The target, thioredoxin: MAEEKPQAVKGEYMGSPTLTIFINNSDKYRFSFGLGKAKAILSYLEDIKKFVEENDKPAEPKKEG

The starting antibody Fv: VH: EVQLVESGPGLVQPSQSLSITCTVSGFSLSDYDVHWVRQSPGKGLEWLGVILDDGRKHYNAAFISRLSITKDNSKSQVFFKMNSLQPNDTAVYYCDRDDDRLHAIVYWGQGTLVTVSA VL: DVLMTQSPLSLPVSLGDQASISCRSSQTLSENPEDRYLEWYLQKPGQSPKLLIYKVSNRLYGVPDRFSGSGSGTDFTLKISRVEAEDLGVYYCFQVRGRQATFGGGTKLEIK

Co-folded model of the target and the binder:
């Protein structure tokens, strides 16, 4: 059962705003970015959705000889 | 490969200005912050300032009156200028890049020794 | 405007000992771990400093697990569970708060 998603955390580094999100609904695995990268991520949102759709599949069974 | 290389004058006379050029390779200055740090026997490591990816600058409060950091992204160069040097400004000066995921300094230049004659 | 005070200045050890290095900030770092920019660096003779720990307790990839960082508020500690010869050198803590950053004065880890 998946853990509840941690809430995104607003922060700052050297006076610039940052946002931290969590990977696999775990507060141990974090991904942080500033405003510029956030804008880039949003501008590529459809490509990201497609990437996830295409690759989020169970591994195919191996063929038997 | 990420590299930063400092080029400075070596010797500076008292009360004169210091200029150091940091030439970077393996990354774009428009994507990363660059910090300046110096090291002296008397004070160890001292953070001097940072120029951000977007060009904003922040200086150590103790140095703000005599320090200027600028850059030219198209030349891959960061420029460090400090005025009114005195003998206690003798140090190895580094330009450093942080890691945008860690917000910590990971890449250090080799440093350039600046000696202010007594 | 934040001062960072390291202790001890010199820490003589035998190989295999546990070592503990303290860093104290004159101002409280953020209560939010994501904004707690406290780092530890090791500088060996003739080399530039190298990052070991970032955000108080996160080891940089490739740093041995015998290094651990901890702390909150104003008190932070680097521990080395079993000192090895390659661990000798000068350790610096470093913090970023607001638009300022400060190194501690350094701790020399050396063989007694």
């Amino acid at each position: 059962m998946a853990e509840e998603k941690p809430q995104a955390v607003k922060g700052e580094y050297m006076g610039s705003p940052t946002l931290t999100i969590f990977i696999n609904n775990s507060d141990k695995y974090r991904f942080s970015f500033g405003l510029g990268k956030a804008k880039a991520i949003l501008s590529y949102l459809e490509d990201i959705k497609k990437f996830v759709e295409e690759n989020d599949k169970p591994a195919e069974p191996k063929k038997e000889g | 490969e990420v590299q930063l290389v400092e080029s400075g004058p070596g010797l500076v006379q008292p009360s004169q200005s210091l200029s150091i050029t940091c030439t970077v390779s393996g990354f774009s200055l428009s994507d990363y912050d660059v910090h300046w740090v110096r090291q002296s026997p008397g004070k160890g490591l001292e953070w001097l300032g940072v120029i951000l990816d977007d060009g904003r600058k922040h200086y150590n409060a103790a140095f703000i009156s005599r320090l200027s950091i600028t850059k030219d992204n198209s030349k891959s160069q960061v420029f460090f200028k400090m005025n009114s040097l005195q003998p206690n400004d003798t140090a190895v000066y580094y330009c450093d890049r942080d890691d945008d995921r860690l917000h910590a300094i990971v890449y250090w230049g080799q440093g350039t020794l600046v000696t202010v004659s007594a | 405007d934040v001062l960072m005070t390291q202790s001890p200045l010199s820490l003589p050890v035998s190989l295999g000992d546990q070592a503990s290095i303290s860093c104290r900030s004159s101002q409280t770092l953020s209560e939010n771990p994501e904004d707690r920019y406290l780092e530890w660096y090791l500088q060996k003779p003739g080399q530039s400093p190298k990052l070991l720990i970032y955000k108080v307790s996160n080891r940089l990839y490739g740093v041995p697990d015998r290094f651990s960082g901890s702390g909150s508020g104003t008190d932070f500690t680097l521990k080395i569970s079993r000192v090895e010869a390659e661990d000798l050198g000068v350790y610096y803590c470093f913090q970023v708060r607001g638009r300022q950053a400060t190194f501690g004065g350094g701790t020399k880890l050396e063989i007694k």

The site lay mainly on the target's strands and the loop containing Met14. VH Trp47, Val50 and His58 and VL Val96 surrounded that methionine, while VH His103 and VL Tyr37 and Val96 met target Tyr13. VL Glu34 formed a salt bridge with target Arg30, and VH Asp100 with the target's helical Lys37.

Numbering runs sequentially along each chain, and binder residues are marked VH or VL. All structures and binding outcomes here were computed, not measured. Each candidate was compared with the parent sequence, the best design up to that point.

## Candidate 1

Versus the parent sequence, VH Asp98Pro + VL Arg99Met was predicted to bind about equally well. Methionine lay against target Gly15 as arginine had, suggesting that this contact needed no charge. Proline gave up only a marginal contact with target Tyr13. Neither mutation was kept.

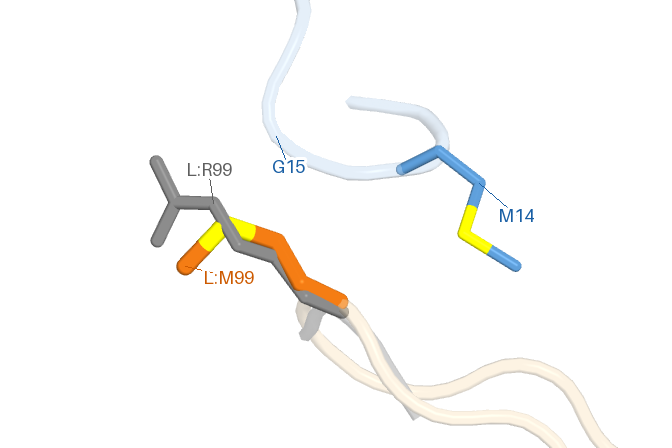
VL Arg99Met near target Met14 and Gly15, with the old side chain gray, the new one orange and target residues blue. Here and below, any dashes link polar atoms that lie close in one sampled model; the discussion ignores those that don't recur across predictions.

## Candidate 2

Set against the parent sequence, VH Asp100Val + VL Arg99His gave inferior predicted binding and was dropped. Valine could not replace aspartate's salt bridge to target Lys37, but the complex was too uncertain to show what either new residue did.

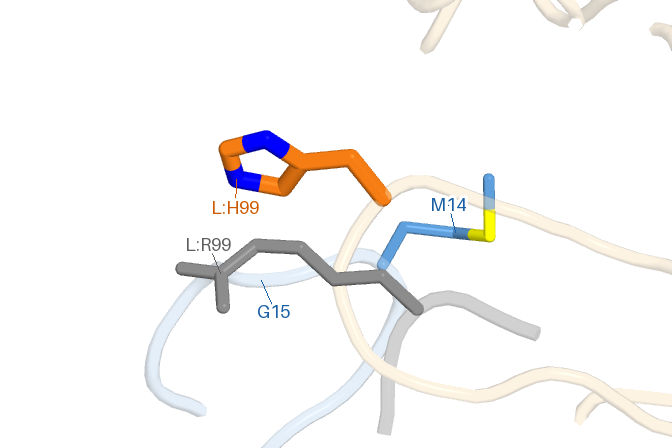
VL Arg99His near target Met14 and Gly15.

## Candidate 3

The predicted effect of VH Asp33Phe + VH His103Phe was an improvement, and both were carried forward. In CDR-H1, aspartate had only grazed target Tyr13, whereas phenylalanine covered Tyr13 and Met14. In CDR-H3, VH Phe103 extended histidine's Tyr13 contact to target Thr18, Ser32 and Phe33. Both rings plausibly helped by burying nonpolar surface.

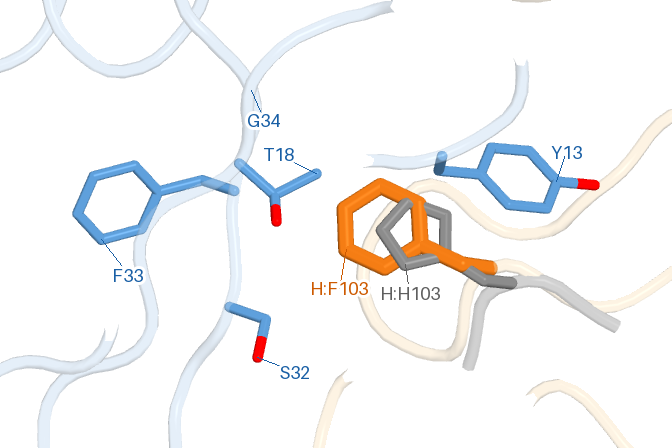
VH His103Phe among target Tyr13, Thr18, Ser32, Phe33 and Gly34.

## Candidate 4

Versus the new parent sequence, VH Phe103Leu + VL Tyr37Arg was predicted to bind worse and was discarded. It removed two rings that had rested on target Tyr13, with the tyrosine also hydrogen-bonding to the backbone of target Glu12. No reliable arrangement emerged to explain the loss.

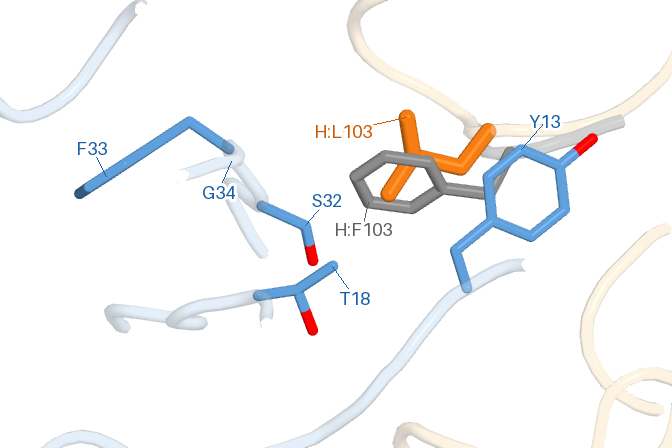
VH Phe103Leu beside target Tyr13, Thr18, Ser32, Phe33 and Gly34.

## Candidate 5

VH Tyr32Ser + VH Val50Met proved indistinguishable from the parent sequence in predicted binding and was not kept. VH position 32 made no lasting contact either way. Methionine met target Met14 as valine had, while VH His58 replaced VH Phe33 and His35 against that residue, apparently an even trade.

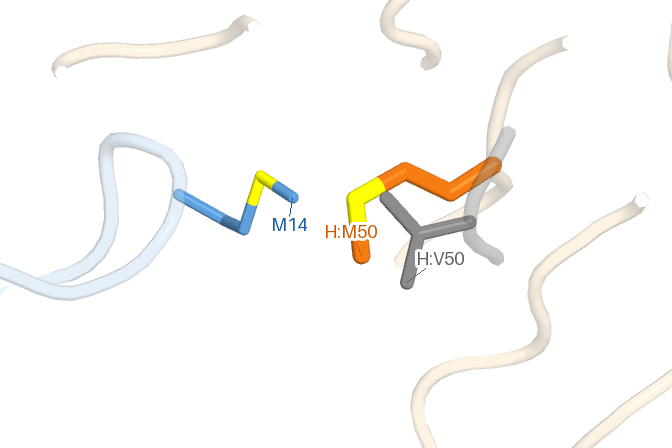
VH Val50Met next to target Met14.

## Candidate 6

The computed effect of VH Phe33Tyr + VL Asp35Gly was roughly neutral, so the parent sequence stayed. Tyrosine preserved the packing on target Tyr13 and Met14 and added a hydrogen bond to Ser16, while glycine lost the contact with target Gly11. The changes may have cancelled, or both mattered little.

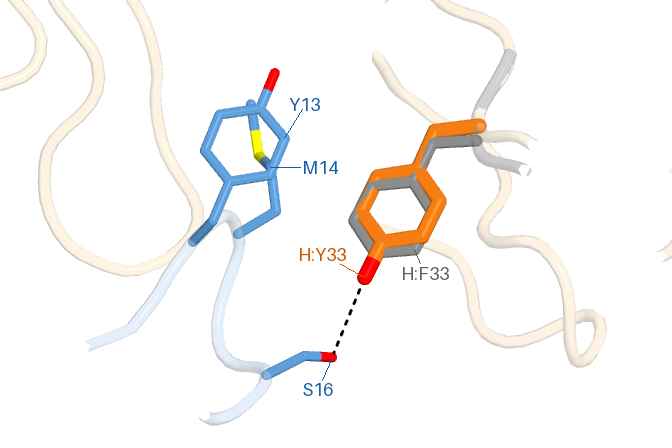
VH Phe33Tyr with target Tyr13, Met14 and Ser16.

## Candidate 7

Versus the parent sequence, VH Arg56Gly + VL Asp35Glu + VL Tyr37Lys + VL Ala101Tyr was predicted to bind far worse and was dropped. VH Arg56 had hydrogen-bonded to target Ser16, and VL Tyr37 had engaged target Glu12 and Tyr13. Losing either could have been costly, but the variant could not be placed reliably.

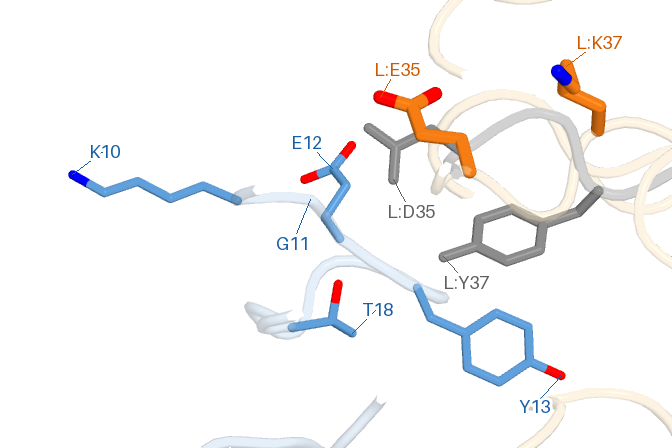
VL Asp35Glu + VL Tyr37Lys, laid onto the parent sequence's pose, near target Lys10, Gly11, Glu12, Tyr13 and Thr18.

## Candidate 8

Set against the parent sequence, VH Asp98Val + VL Gln100Arg showed superior predicted binding, and both were adopted. Valine kept aspartate's packing on target Tyr13 without its hydrogen bond, and arginine merely brushed target Met14. The contacts did not explain the gain, though removing a partly buried charge might have helped.

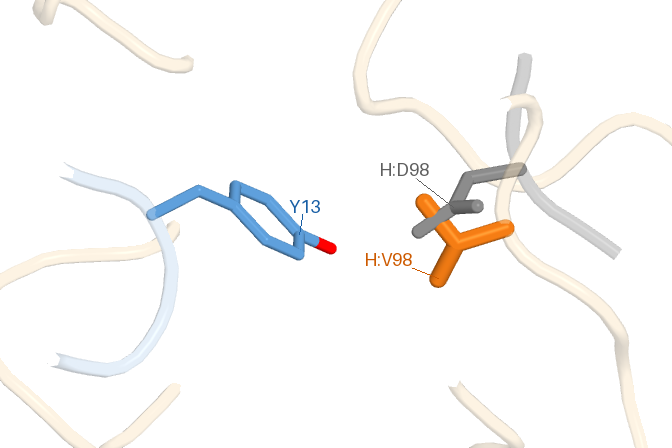
VH Asp98Val against target Tyr13.

## Candidate 9

The predicted effect of VH Phe103Ile + VL Asp35His was a reduction in binding, and neither was kept. Isoleucine touched target Tyr13 but no longer Thr18, Ser32 or Phe33, so a branched side chain seemed a poor substitute for the flat ring. Histidine stayed on target Gly11 but lost aspartate's hydrogen bond to the Glu12 backbone.

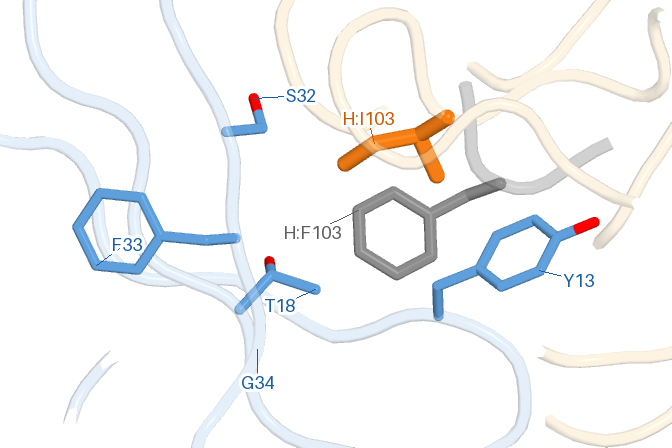
VH Phe103Ile near target Tyr13, Thr18, Ser32, Phe33 and Gly34.

## Candidate 10

Versus the parent sequence, VH Arg101Trp + VL Glu34Asp was predicted to bind better, and both were retained. Arginine had only skimmed target Ser32 and Lys37, whereas tryptophan lay against target Phe31, Phe33 and Lys37. An indole suits both aromatic neighbors and lysine's hydrocarbon stem. The shorter aspartate kept the salt bridge to target Arg30, making tryptophan the likelier, though unproven, contributor.

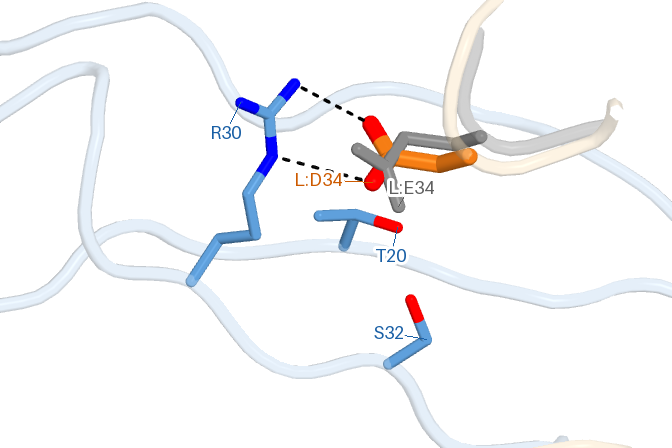
VL Glu34Asp beside target Thr20, Arg30 and Ser32.

## Candidate 11

VH Arg56Val + VL Pro33Gln + VL Asp34His + VL Gly98Tyr was far inferior to the parent sequence in predicted binding and was discarded. Valine lost the hydrogen bond to target Ser16, and histidine the salt bridge to target Arg30. Glutamine and tyrosine offered no firm contacts in return, so the polar losses probably went uncompensated.

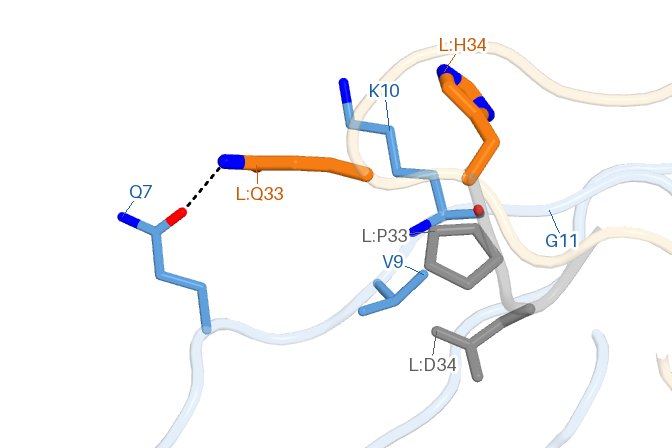
VL Asp34His + VL Pro33Gln, with the old binder laid onto the new pose, near target Gln7, Val9, Lys10 and Gly11.

## Candidate 12

The computed effect of VH Phe33Gln + VL Asp35Tyr was a large reduction in binding, and both were dropped. Glutamine hydrogen-bonded to target Ser16 but left Met14. Tyrosine exchanged the bond to the target's Glu12 backbone for bonds to its Val9 backbone and Thr20. VH His35 and Arg56 also lost their bonds to target Tyr13 and Ser16, respectively. New hydrogen bonds apparently could not offset this disruption.

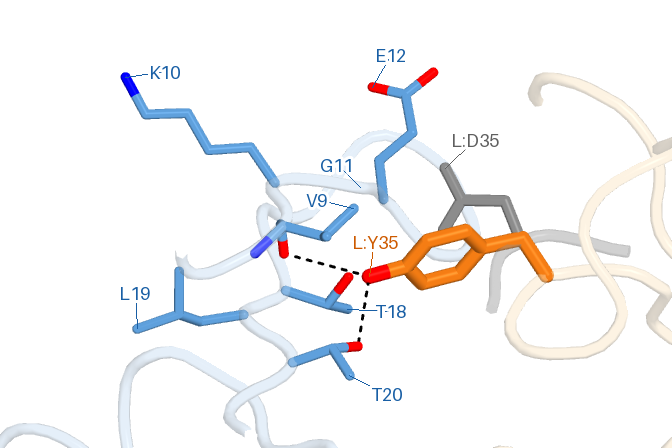
VL Asp35Tyr near target Val9 to Glu12 and Thr18 to Thr20.

## Candidate 13

Versus the parent sequence, VH Phe33Leu + VH Asp100Val was predicted to bind worse and was not adopted. Leucine held target Tyr13 and Met14 but no longer reached Ser16. Valine touched target Lys37 without a salt bridge. Either loss could have been responsible.

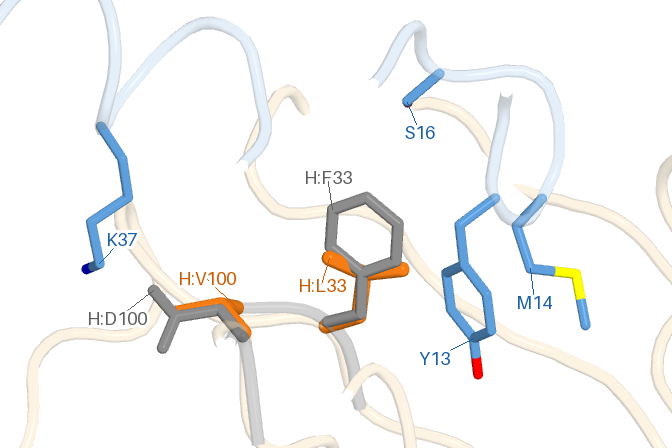
VH Phe33Leu + VH Asp100Val with target Tyr13, Met14, Ser16 and Lys37.

## Candidate 14

Set against the parent sequence, VH Leu52Asn + VH Asp100Gly + VL Ser30Pro + VL Pro33Glu gave superior predicted binding, and all were carried forward. In CDR-H2, asparagine turned leucine's glancing contacts into hydrogen bonds with the target's Met14 backbone and Ser16. In CDR-L1, glutamate added a salt bridge to target Arg30, while VL Pro30 stayed off the interface. Glycine surrendered the bridge to target Lys37, which was therefore dispensable in this combination, perhaps offset by the new polar pairings.

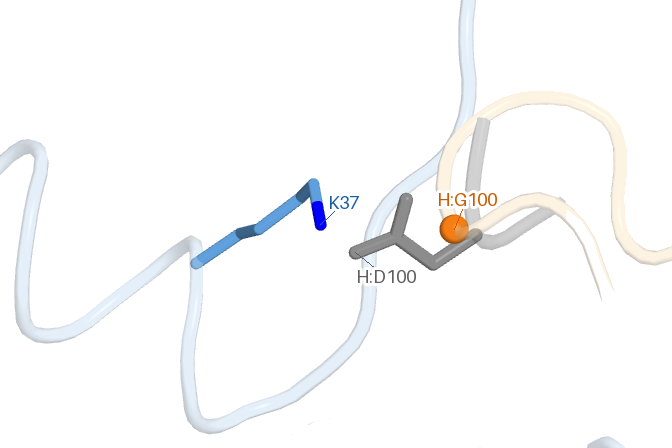
VH Asp100Gly near target Lys37.

## Candidate 15

The predicted effect of VH Tyr32Thr + VH Phe103Ala was weaker binding, so the parent sequence stood. Alanine retained only target Tyr13 from phenylalanine's broad footprint, and VL Lys55 lost its hydrogen bond to target Ser32. VH Tyr32 had scarcely reached target Lys37, making the missing phenylalanine the more plausible cause.

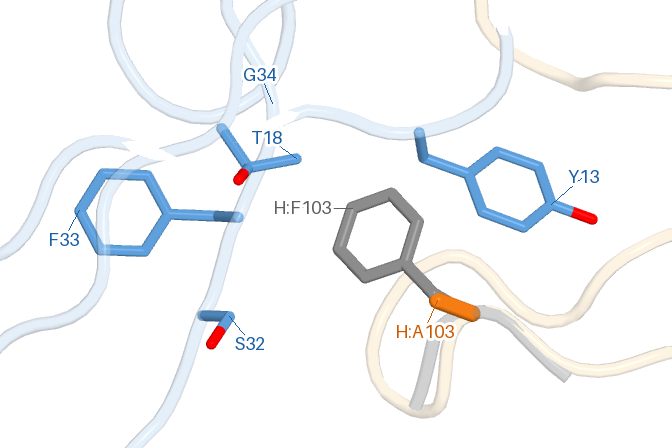
VH Phe103Ala beside target Tyr13, Thr18, Ser32, Phe33 and Gly34.

## Candidate 16

Versus the parent sequence, VL Asp34Leu + VL Asp35Arg was predicted to bind worse and was dropped. Leucine spread over target Val9, Thr20, Phe22 and Arg30 but could not form aspartate's salt bridge. Arginine lost the bond to the target's Glu12 backbone. Extra packing seemed insufficient where the target offered polar partners.

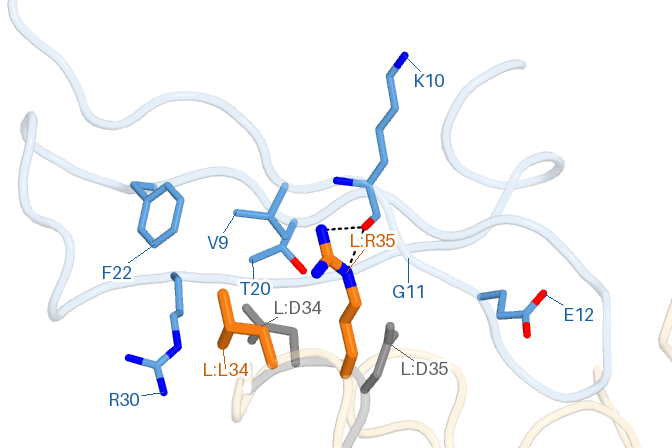
VL Asp34Leu + VL Asp35Arg near target Val9 to Glu12, Thr20, Phe22 and Arg30.

## Candidate 17

VH Gly100Thr + VH Phe103His was inferior to the parent sequence in predicted binding and was not kept. Threonine gained a hydrogen bond to target Lys37. Histidine held target Tyr13 and Phe33 but lost Thr18 and Ser32, suggesting that a smaller, more polar ring filled this patch less well.

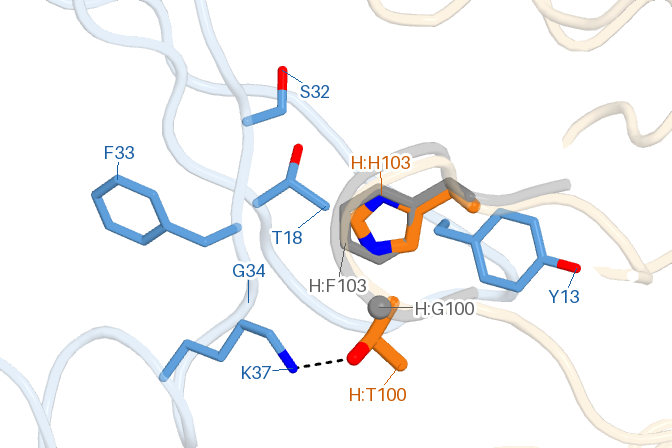
VH Phe103His + VH Gly100Thr with target Tyr13, Thr18, Ser32, Phe33, Gly34 and Lys37.

## Candidate 18

The computed effect of VH Phe33Ile + VH His58Val + VL Tyr37Arg + VL Ala101Leu was a large reduction in binding, and all were discarded. Isoleucine lost target Met14 and Ser16, and valine lost the hydrogen bond to the Met14 backbone. Arginine kept the backbone bond to target Glu12 but not the packing there. Although leucine reached target Met14, VH Trp47 left it, so the hold on that loop probably loosened.

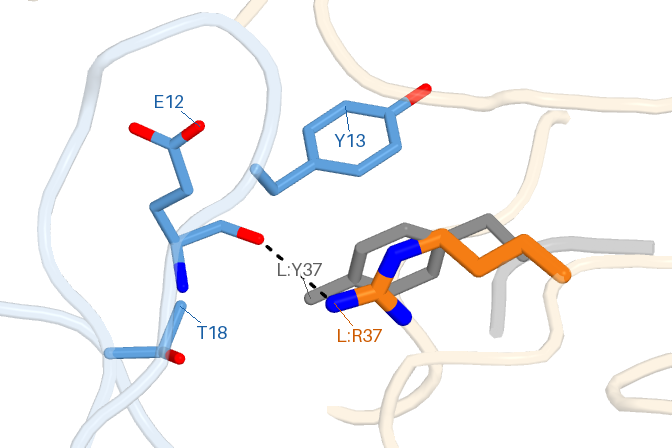
VL Tyr37Arg near target Glu12, Tyr13 and Thr18.

## What the target wanted

The best design overall was candidate 14: VH: EVQLVESGPGLVQPSQSLSITCTVSGFSLSDYFVHWVRQSPGKGLEWLGVINDDGRKHYNAAFISRLSITKDNSKSQVFFKMNSLQPNDTAVYYCDRVDGWLFAIVYWGQGTLVTVSA VL: DVLMTQSPLSLPVSLGDQASISCRSSQTLPENEDDRYLEWYLQKPGQSPKLLIYKVSNRLYGVPDRFSGSGSGTDFTLKISRVEAEDLGVYYCFQVRGRRATFGGGTKLEIK

It combined the mutations of candidates 3, 8, 10 and 14 and was predicted to bind far better than the starting design, with moderate confidence in the modelled interface.

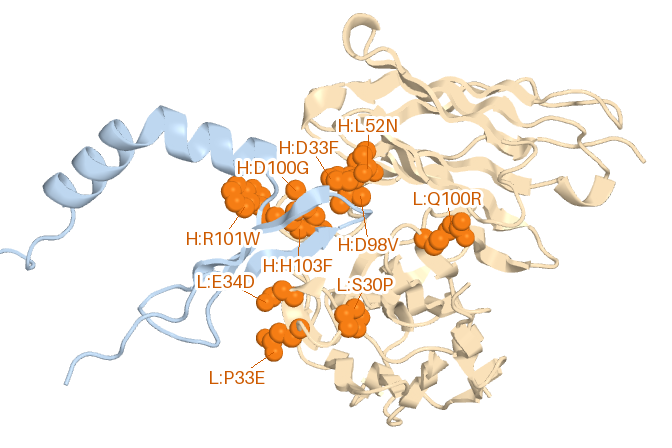
The final complex, with the target pale blue, the binder pale orange and side chains that differ from the start as orange spheres.

The predictions favored aromatic cover for the target's nonpolar surface: phenylalanine or tyrosine at VH 33 over target Tyr13 and Met14, VH Phe103 between target Tyr13 and Phe33, and VH Trp101 against target Phe31, Phe33 and Lys37. VH Trp47, VH Val50 and VL Val96 completed the packing around target Met14.

Around this core, they favored matched polar groups. VH Asn52, Arg56 and His58 hydrogen-bonded to the target loop from Met14 to Ser16, VL Asp35 and Tyr37 held the target's Glu12 backbone, and acidic residues at VL 33 and 34 paired with target Arg30.

They disfavored smaller or more polar replacements for VH Phe103, nonaromatic residues at VH 33, basic residues at VL 37, and removing VH Arg56 or the acid at VL 34. Because mutations always came in groups, these preferences remained inferences, with the most repeated support for the rings at VH 33 and 103.